Engineer: The target is a carrier domain-containing protein, with this sequence: MNKYISVVCEELSAILFIEKNGIDEKSSLINELGADSLDVIDLSFNLSKKLKITMPTKSVFAHANDILPESCLARLLDGDILTHEGKGLLIHSCYRYTEEQLNAINTLGDVFGETNVHNWASLCQAVCESNGKSADEVIIGEIEKYCSGILAKS

The starting binder is this nanobody: QVQLVESGGGSVQAGGSLRLSCAASGSTSSVKTYGWFRQAPGKEREGVAALMVEFLVMYYADSVKGRFTVSLDNAKNTVYLQMNSLKPEDTALYYCAAAVRYSRDYLAPENYDYWGQGTQVTVSA

Here is the predicted structure of the unmutated complex.
């Protein structure tokens, strides 16, 4: 059904040497499929070529760390531990993390470990549909919008 | 070429805290991973914590999980190691390191390209 899920599964099958039938939308790359950081980097590169998009150079929280003032960043993270508002950023991001995933996500390491096929496919779809924006531009815009929203309610 | 300068070492009683800083200069845009390492007398250098710059993913040795936190101020090119609940076995010379390539083991010293000169941490009982 979703061509982005199919493409991500195809690339993961090739990178990890596992059968495509063993990969589904909820398969986490690192914790379930055994990928490492090099495999994630390879996936990103291959998706960039296949889909003709610019993939992210930084994760959601790496971008947030670079662009947000300390006061806003501190609302999202306590060290490497995600706050409630930090988890909210993930749900509202183009990666489309789900409430079910957040049950297993408490730290930045958990975000990396629990990122799944659905998340990568969602990113790819959002960038393809963005009228020529890079993934970094999409992600940065989402962070700024989310942080403006939480600061307006404080 | 990346230059690394550690600071913030010192002496503290068990249960106390210290914050180490590592100021990076030079070709810092090429750095993929920062690491903190330590070497106690008579022991091999061991990985303590590491941070992947592009993903903001952090790795910790089991002996320091929950007590130490690595962080990055990318605008200042400065890496921090917040050390809480310090124990006498944390006594060591602490080194900052930088890698310009990804690897499979971020706590392995052989995967790092650039090193600081170290800052001493001493924890008394």
């Amino acid at each position: 059904m979703n061509k982005y899920i199919s493409v991500v599964c195809e690339e993961l099958s090739a990178i990890l040497f596992i059968e495509k039938n063993g990969i589904d939308e909820k398969s986490s790359l690192i914790n379930e499929l055994g990928a490492d950081s090099l495999d994630v980097i390879d996936l990103s590169f291959n998706l960039s070529k296949k889909l003709k998009i610019t993939m992210p150079t930084k994760s959601v929280f790496a971008h947030a760390n670079d662009i947000l003032p300390e006061s806003c960043l501190a609302r999202l993270l306590d060290g490497d531990i995600l706050t409630h508002e930090g988890k909210g950023l993930l749900i509202h991001s183009c990666y489309r993390y789900t409430e079910e995933q957040l049950n297993a996500i408490n730290t930045l390491g958990d975000v990396f470990g629990e990122t799944n096929v659905h998340n990568w496919a969602s990113l790819c779809q959002a960038v393809c549909e963005s009228n020529g924006k890079s993934a970094d531009e999409v992600i940065i815009g989402e962070i700024e919008k989310y942080c403006s929203g939480i600061l307006a309610k404080s | 070429q990346v230059q690394l300068v550690e600071s913030g070492g010192g002496s503290v009683q068990a249960g106390g805290s210290l914050r180490l800083s590592c100021a990076a200069s030079g070709s810092t845009s090429s750095v993929k991973t920062y690491g903190w390492f330590r070497q106690a007398p008579g022991k091999e250098r061991e990985g303590v914590a590491a941070l992947m710059v592009e993903f903001l993913v952090m790795y910790y040795a089991d002996s320091v999980k929950g007590r130490f936190t690595v962080s990055l101020d990318n605008a200042k090119n400065t890496v921090y190691l917040q050390m809480n609940s310090l124990k006498p076995e944390d006594t060591a010379l602490y080194y900052c390191a930088a890698a310009v390539r990804y690897s499979r083991d971020y706590l392995a010293p052989e995967n790092y390209d650039y090193w600081g000169q170290g800052t001493q941490v001493t924890v008394s009982a």

Analyst: All the structures and binding effects discussed here are computed, and none is measured.

Engineer: The first edit is V57T in the binder's CDR2, numbering sequentially along each chain. How does that variant compare with the starting design?

Analyst: It is predicted to bind far worse. Binder V57 rests against target F112, and with threonine there is no reliable placement of the binder. Threonine is about the size of valine but trades a methyl for a hydroxyl, which may be costly beside an aromatic ring in this version of the loop. The starting design stays.

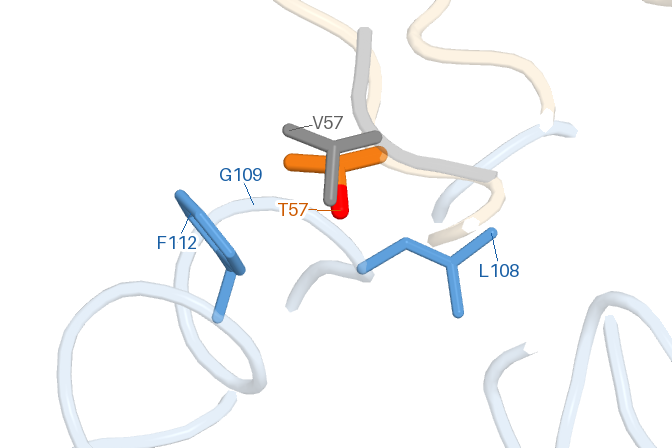
V57T near target L108, G109 and F112, with the old side chain in gray, the new one in orange and target residues in blue. Here and below, any dashes link polar atoms that lie close in one sampled model; the description keeps to bonds found in a majority of the models.

Engineer: True or false: relative to the starting design, Y106W in CDR3 would favor binding.

Analyst: False; it is expected to weaken binding. Binder Y106 hydrogen bonds to target S37, whereas the tryptophan variant has no dependable bound structure. Tryptophan is bulkier and lacks the hydroxyl, so it probably cannot meet that small polar residue in the same way. Y106 remains.

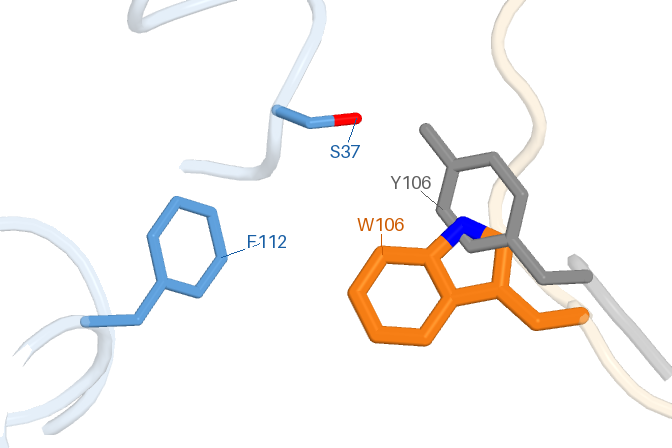
Y106W, shown with target S37 and F112.

Engineer: Would M58P in CDR2 leave the nanobody binding any differently?

Analyst: Yes, more strongly, according to the prediction. Binder M58 lies against target D80 and L108, while proline here touches only D80. Nearby, binder framework residue Y60 gains packing and a hydrogen bond with D80, although binder R104 stops packing against target D36. Proline restricts the backbone, which may hold Y60 where it can reach the acidic side chain. This becomes the best design so far.

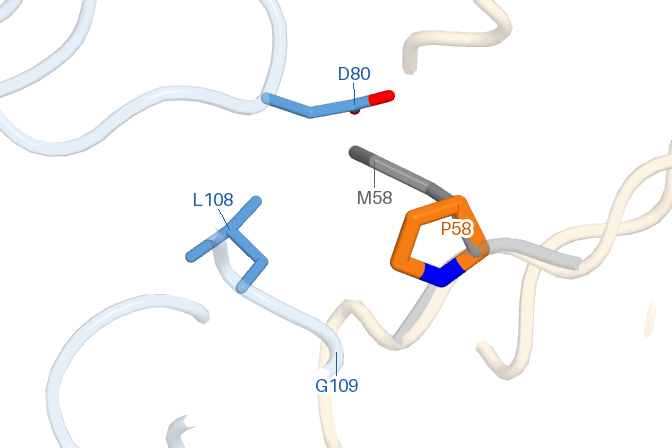
M58P, shown with target D80, L108 and G109.

Engineer: Evaluate E54P, also in CDR2, against that design.

Analyst: It is predicted to underperform by a wide margin. The backbone of binder E54 hydrogen bonds to the backbone of target S59, and with proline no convincing complex emerges. Proline has no amide hydrogen and allows few backbone angles, either of which could spoil that pairing. The edit is dropped.

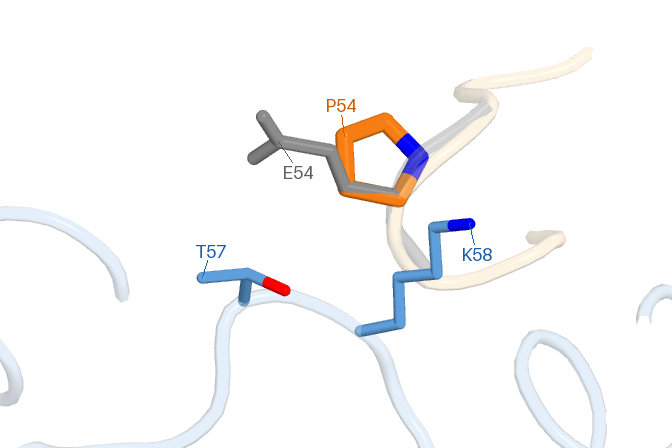
E54P, shown with target T57 and K58.

Engineer: Following Y102F in CDR3, how does the variant compare with the best design so far?

Analyst: Its modelled binding is far worse. Phenylalanine still sits against target L38 and I41, as tyrosine does, so the local contacts don't explain the drop. The changes lie elsewhere: binder F55 gains contact with target S59 but leaves I41, binder L56 leaves target F61, and binder Y60 loses its hydrogen bond to target D80. Removing the hydroxyl may shift how the whole binder sits. Y102 stays.

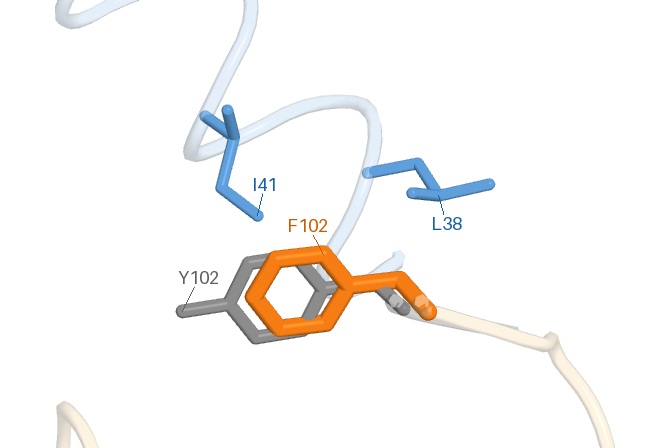
Y102F, shown with target L38 and I41.

Engineer: True or false: M52D in CDR2 would favor binding.

Analyst: False; the prediction strongly disfavors it. Binder M52 leans on target S37, and the aspartate variant cannot be placed with confidence. A short, charged side chain probably fails to fill methionine's space, and it may be repelled by target D36 and D39, which are close to S37 in the sequence. M52 is kept.

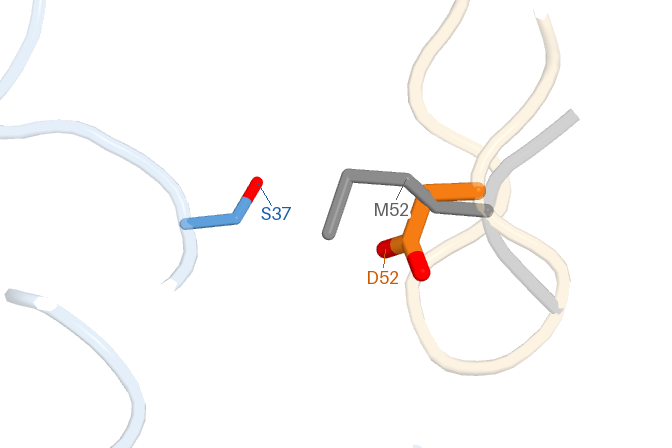
M52D, shown with target S37.

Engineer: Would Y102S make any difference to binding?

Analyst: Yes, computed binding is much weaker. Serine keeps tyrosine's contact with target L38 but loses I41. Binder R104 regains packing against target D36, yet binder F55 and L56 lose target I41 and F61 respectively, and the hydrogen bond from binder Y60 to target D80 disappears. The same losses accompany Y102F, suggesting that the binder needs both the ring and its hydroxyl to sit well. Tyrosine stays.

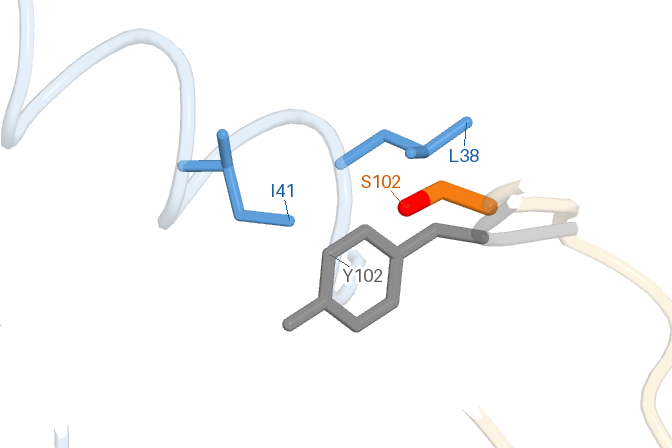
Y102S, shown with target L38 and I41.

Engineer: Evaluate V57T on the best design so far, which carries M58P.

Analyst: It is predicted to outperform that design. Threonine keeps valine's contact with target F112, and binder M52 now reaches F112 too. The only difference from the earlier V57T variant is P58, so the effect of this edit depends on its neighbor. Perhaps the proline shapes the loop so that the hydroxyl is accommodated. V57T is carried forward with M58P.

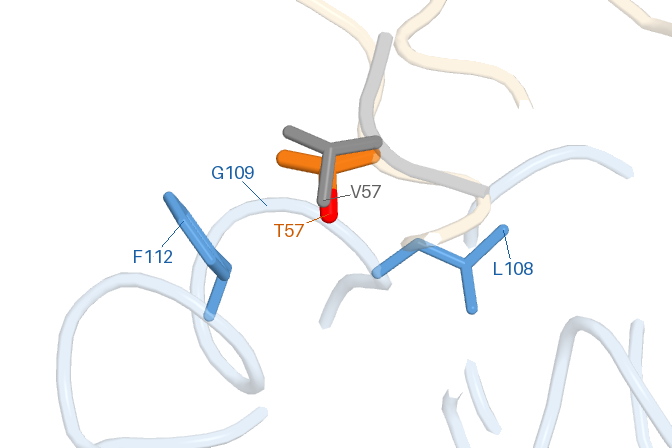
V57T, shown with target L108, G109 and F112.

Engineer: With both of those in place, how does a variant with E54P compare?

Analyst: It is expected to bind far worse. Binder E54 pairs its backbone with that of target S59, and the proline variant again has no trustworthy bound arrangement. The edits further along CDR2 don't rescue it, which fits a requirement on the backbone itself. E54 remains.

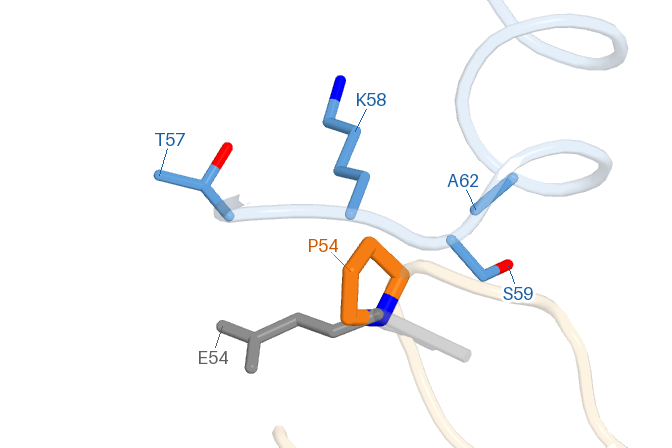
E54P laid onto the earlier design's pose, with target T57, K58, S59 and A62.

Engineer: True or false: relative to the best design so far, Y106R would favor binding.

Analyst: False; predicted binding falls sharply. Arginine hydrogen bonds to target S37, as tyrosine does, but binder Y60 loses its hydrogen bond to target D80, and binder framework residue T69 loses contact with target G79. A bond to S37 is evidently not enough. Together with Y106W, this suggests that tyrosine's particular shape matters, and it is retained.

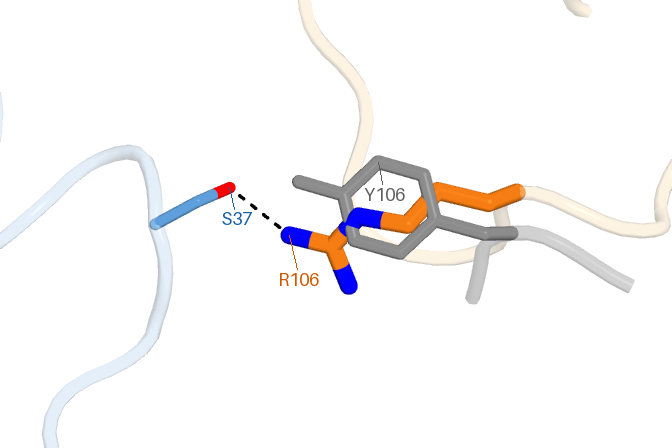
Y106R, shown with target S37.

Engineer: Would T33V in CDR1 leave the nanobody binding any differently?

Analyst: Yes, it is computed to bind more strongly. Neither threonine nor valine makes a lasting contact with the target here, but binder Y106 now packs against target S37 as well as hydrogen bonding to it. The effect is presumably indirect: replacing a hydroxyl with a methyl may improve the binder's internal packing and settle its loops. T33V joins the best design so far.

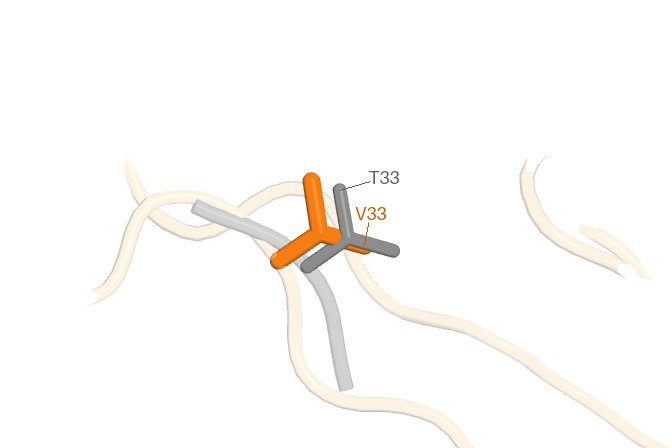
T33V, with no target residue near enough to be drawn.

Engineer: Evaluate how F55L in CDR2 affects that design.

Analyst: The variant is predicted to fall far short of it. Binder F55 spans target V40, I41 and F112. Leucine keeps F112 and the backbone hydrogen bond to target S59, but loses V40 and I41. Binder N74 and Y102 also stop packing against target D66 and L38 respectively. Leucine is hydrophobic, but it seems too small to bridge this patch as the broad ring does. F55 stays.

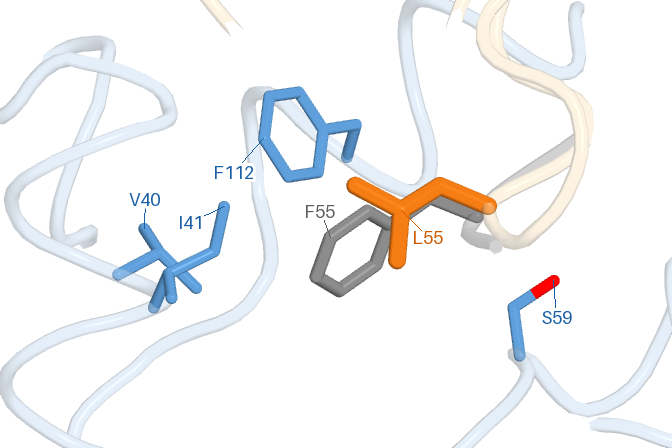
F55L, shown with target V40, I41, S59 and F112.

Engineer: Following L56F at the next position, how does binding compare?

Analyst: It is worse in the prediction. Phenylalanine touches the same target residues as leucine, namely F61, A62, N65 and L108, while binder Y106 loses its packing against target S37. The contacts explain little here, though a larger, stiffer side chain may fit this mostly nonpolar site less snugly. The edit is not kept.

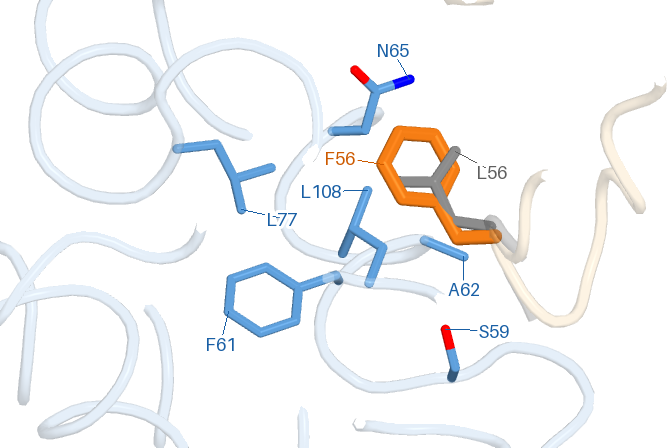
L56F, shown with target residues including F61, A62, N65 and L108.

Engineer: True or false: L56G would favor binding.

Analyst: False; it is expected to weaken binding greatly. Glycine removes the side chain that meets target F61, A62, N65 and L108, and the binder's position becomes uncertain. It probably leaves the site empty and loosens the loop. L56 is retained.

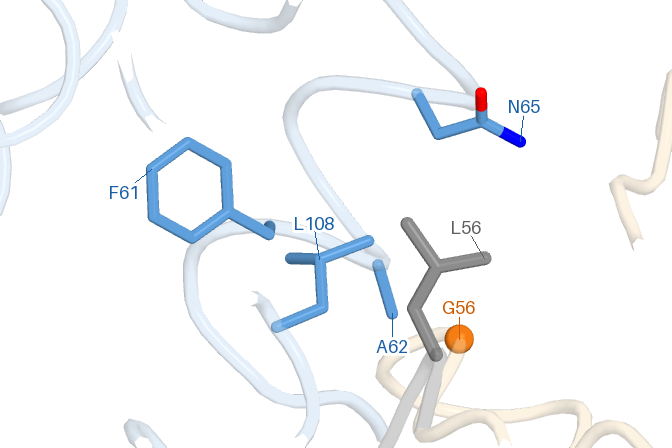
L56G laid onto the earlier design's pose, with target F61, A62, N65 and L108.

Engineer: Would P58Y change binding relative to the best design so far?

Analyst: Yes, modelled binding is much weaker. In this design binder P58 touches both target D80 and L108, while tyrosine touches only D80. Binder E54 gains contact with target K58, and binder R104 gains a salt bridge with target D39. However, binder F55 leaves target V40, and binder Y60 loses both its packing and its hydrogen bond with D80. Methionine also fails to support those Y60 contacts, which strengthens the inference that proline positions them. P58 stays.

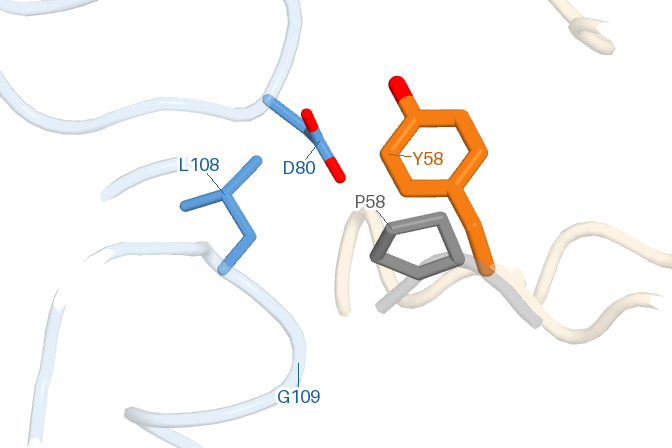
P58Y, shown with target D80, L108 and G109.

Engineer: Which design is best overall?

Analyst: The one carrying T33V, V57T and M58P. It is predicted to bind far better than the start, with a confidently modelled interface. Its sequence is: QVQLVESGGGSVQAGGSLRLSCAASGSTSSVKVYGWFRQAPGKEREGVAALMVEFLTPYYADSVKGRFTVSLDNAKNTVYLQMNSLKPEDTALYYCAAAVRYSRDYLAPENYDYWGQGTQVTVSA

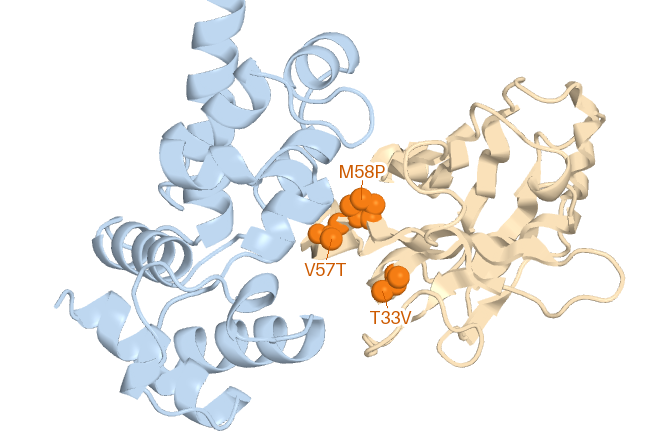
The whole final complex, with the target in pale blue, the binder in pale orange and the side chains changed by T33V, V57T and M58P as orange spheres.

Engineer: What does this target want from a binder?

Analyst: The predictions favor a closely fitted hydrophobic center in CDR2. That means an aromatic ring at binder position 55 across target V40, I41 and F112, a medium-sized leucine at 56 against target F61, A62, N65 and L108, and an uncharged methionine at 52 against target S37 and F112. Binder position 54 needs a backbone that can pair with target S59.

Around that center, they favor binder P58, with Y60 bonding to target D80, and threonine at 57 once that proline is present. Binder V33 appears to help indirectly. In CDR3, tyrosine is preferred both at 102, against target L38 and I41, and at 106, against target S37. Binder R104 forms a salt bridge with target D36, and binder N74 hydrogen bonds to target D66, though no variant tests either position.

The predictions argue against aspartate at binder position 52, proline at 54, leucine at 55, glycine or phenylalanine at 56, and tyrosine at 58. They also disfavor every replacement tried for Y102 and Y106, even those that keep the local contacts.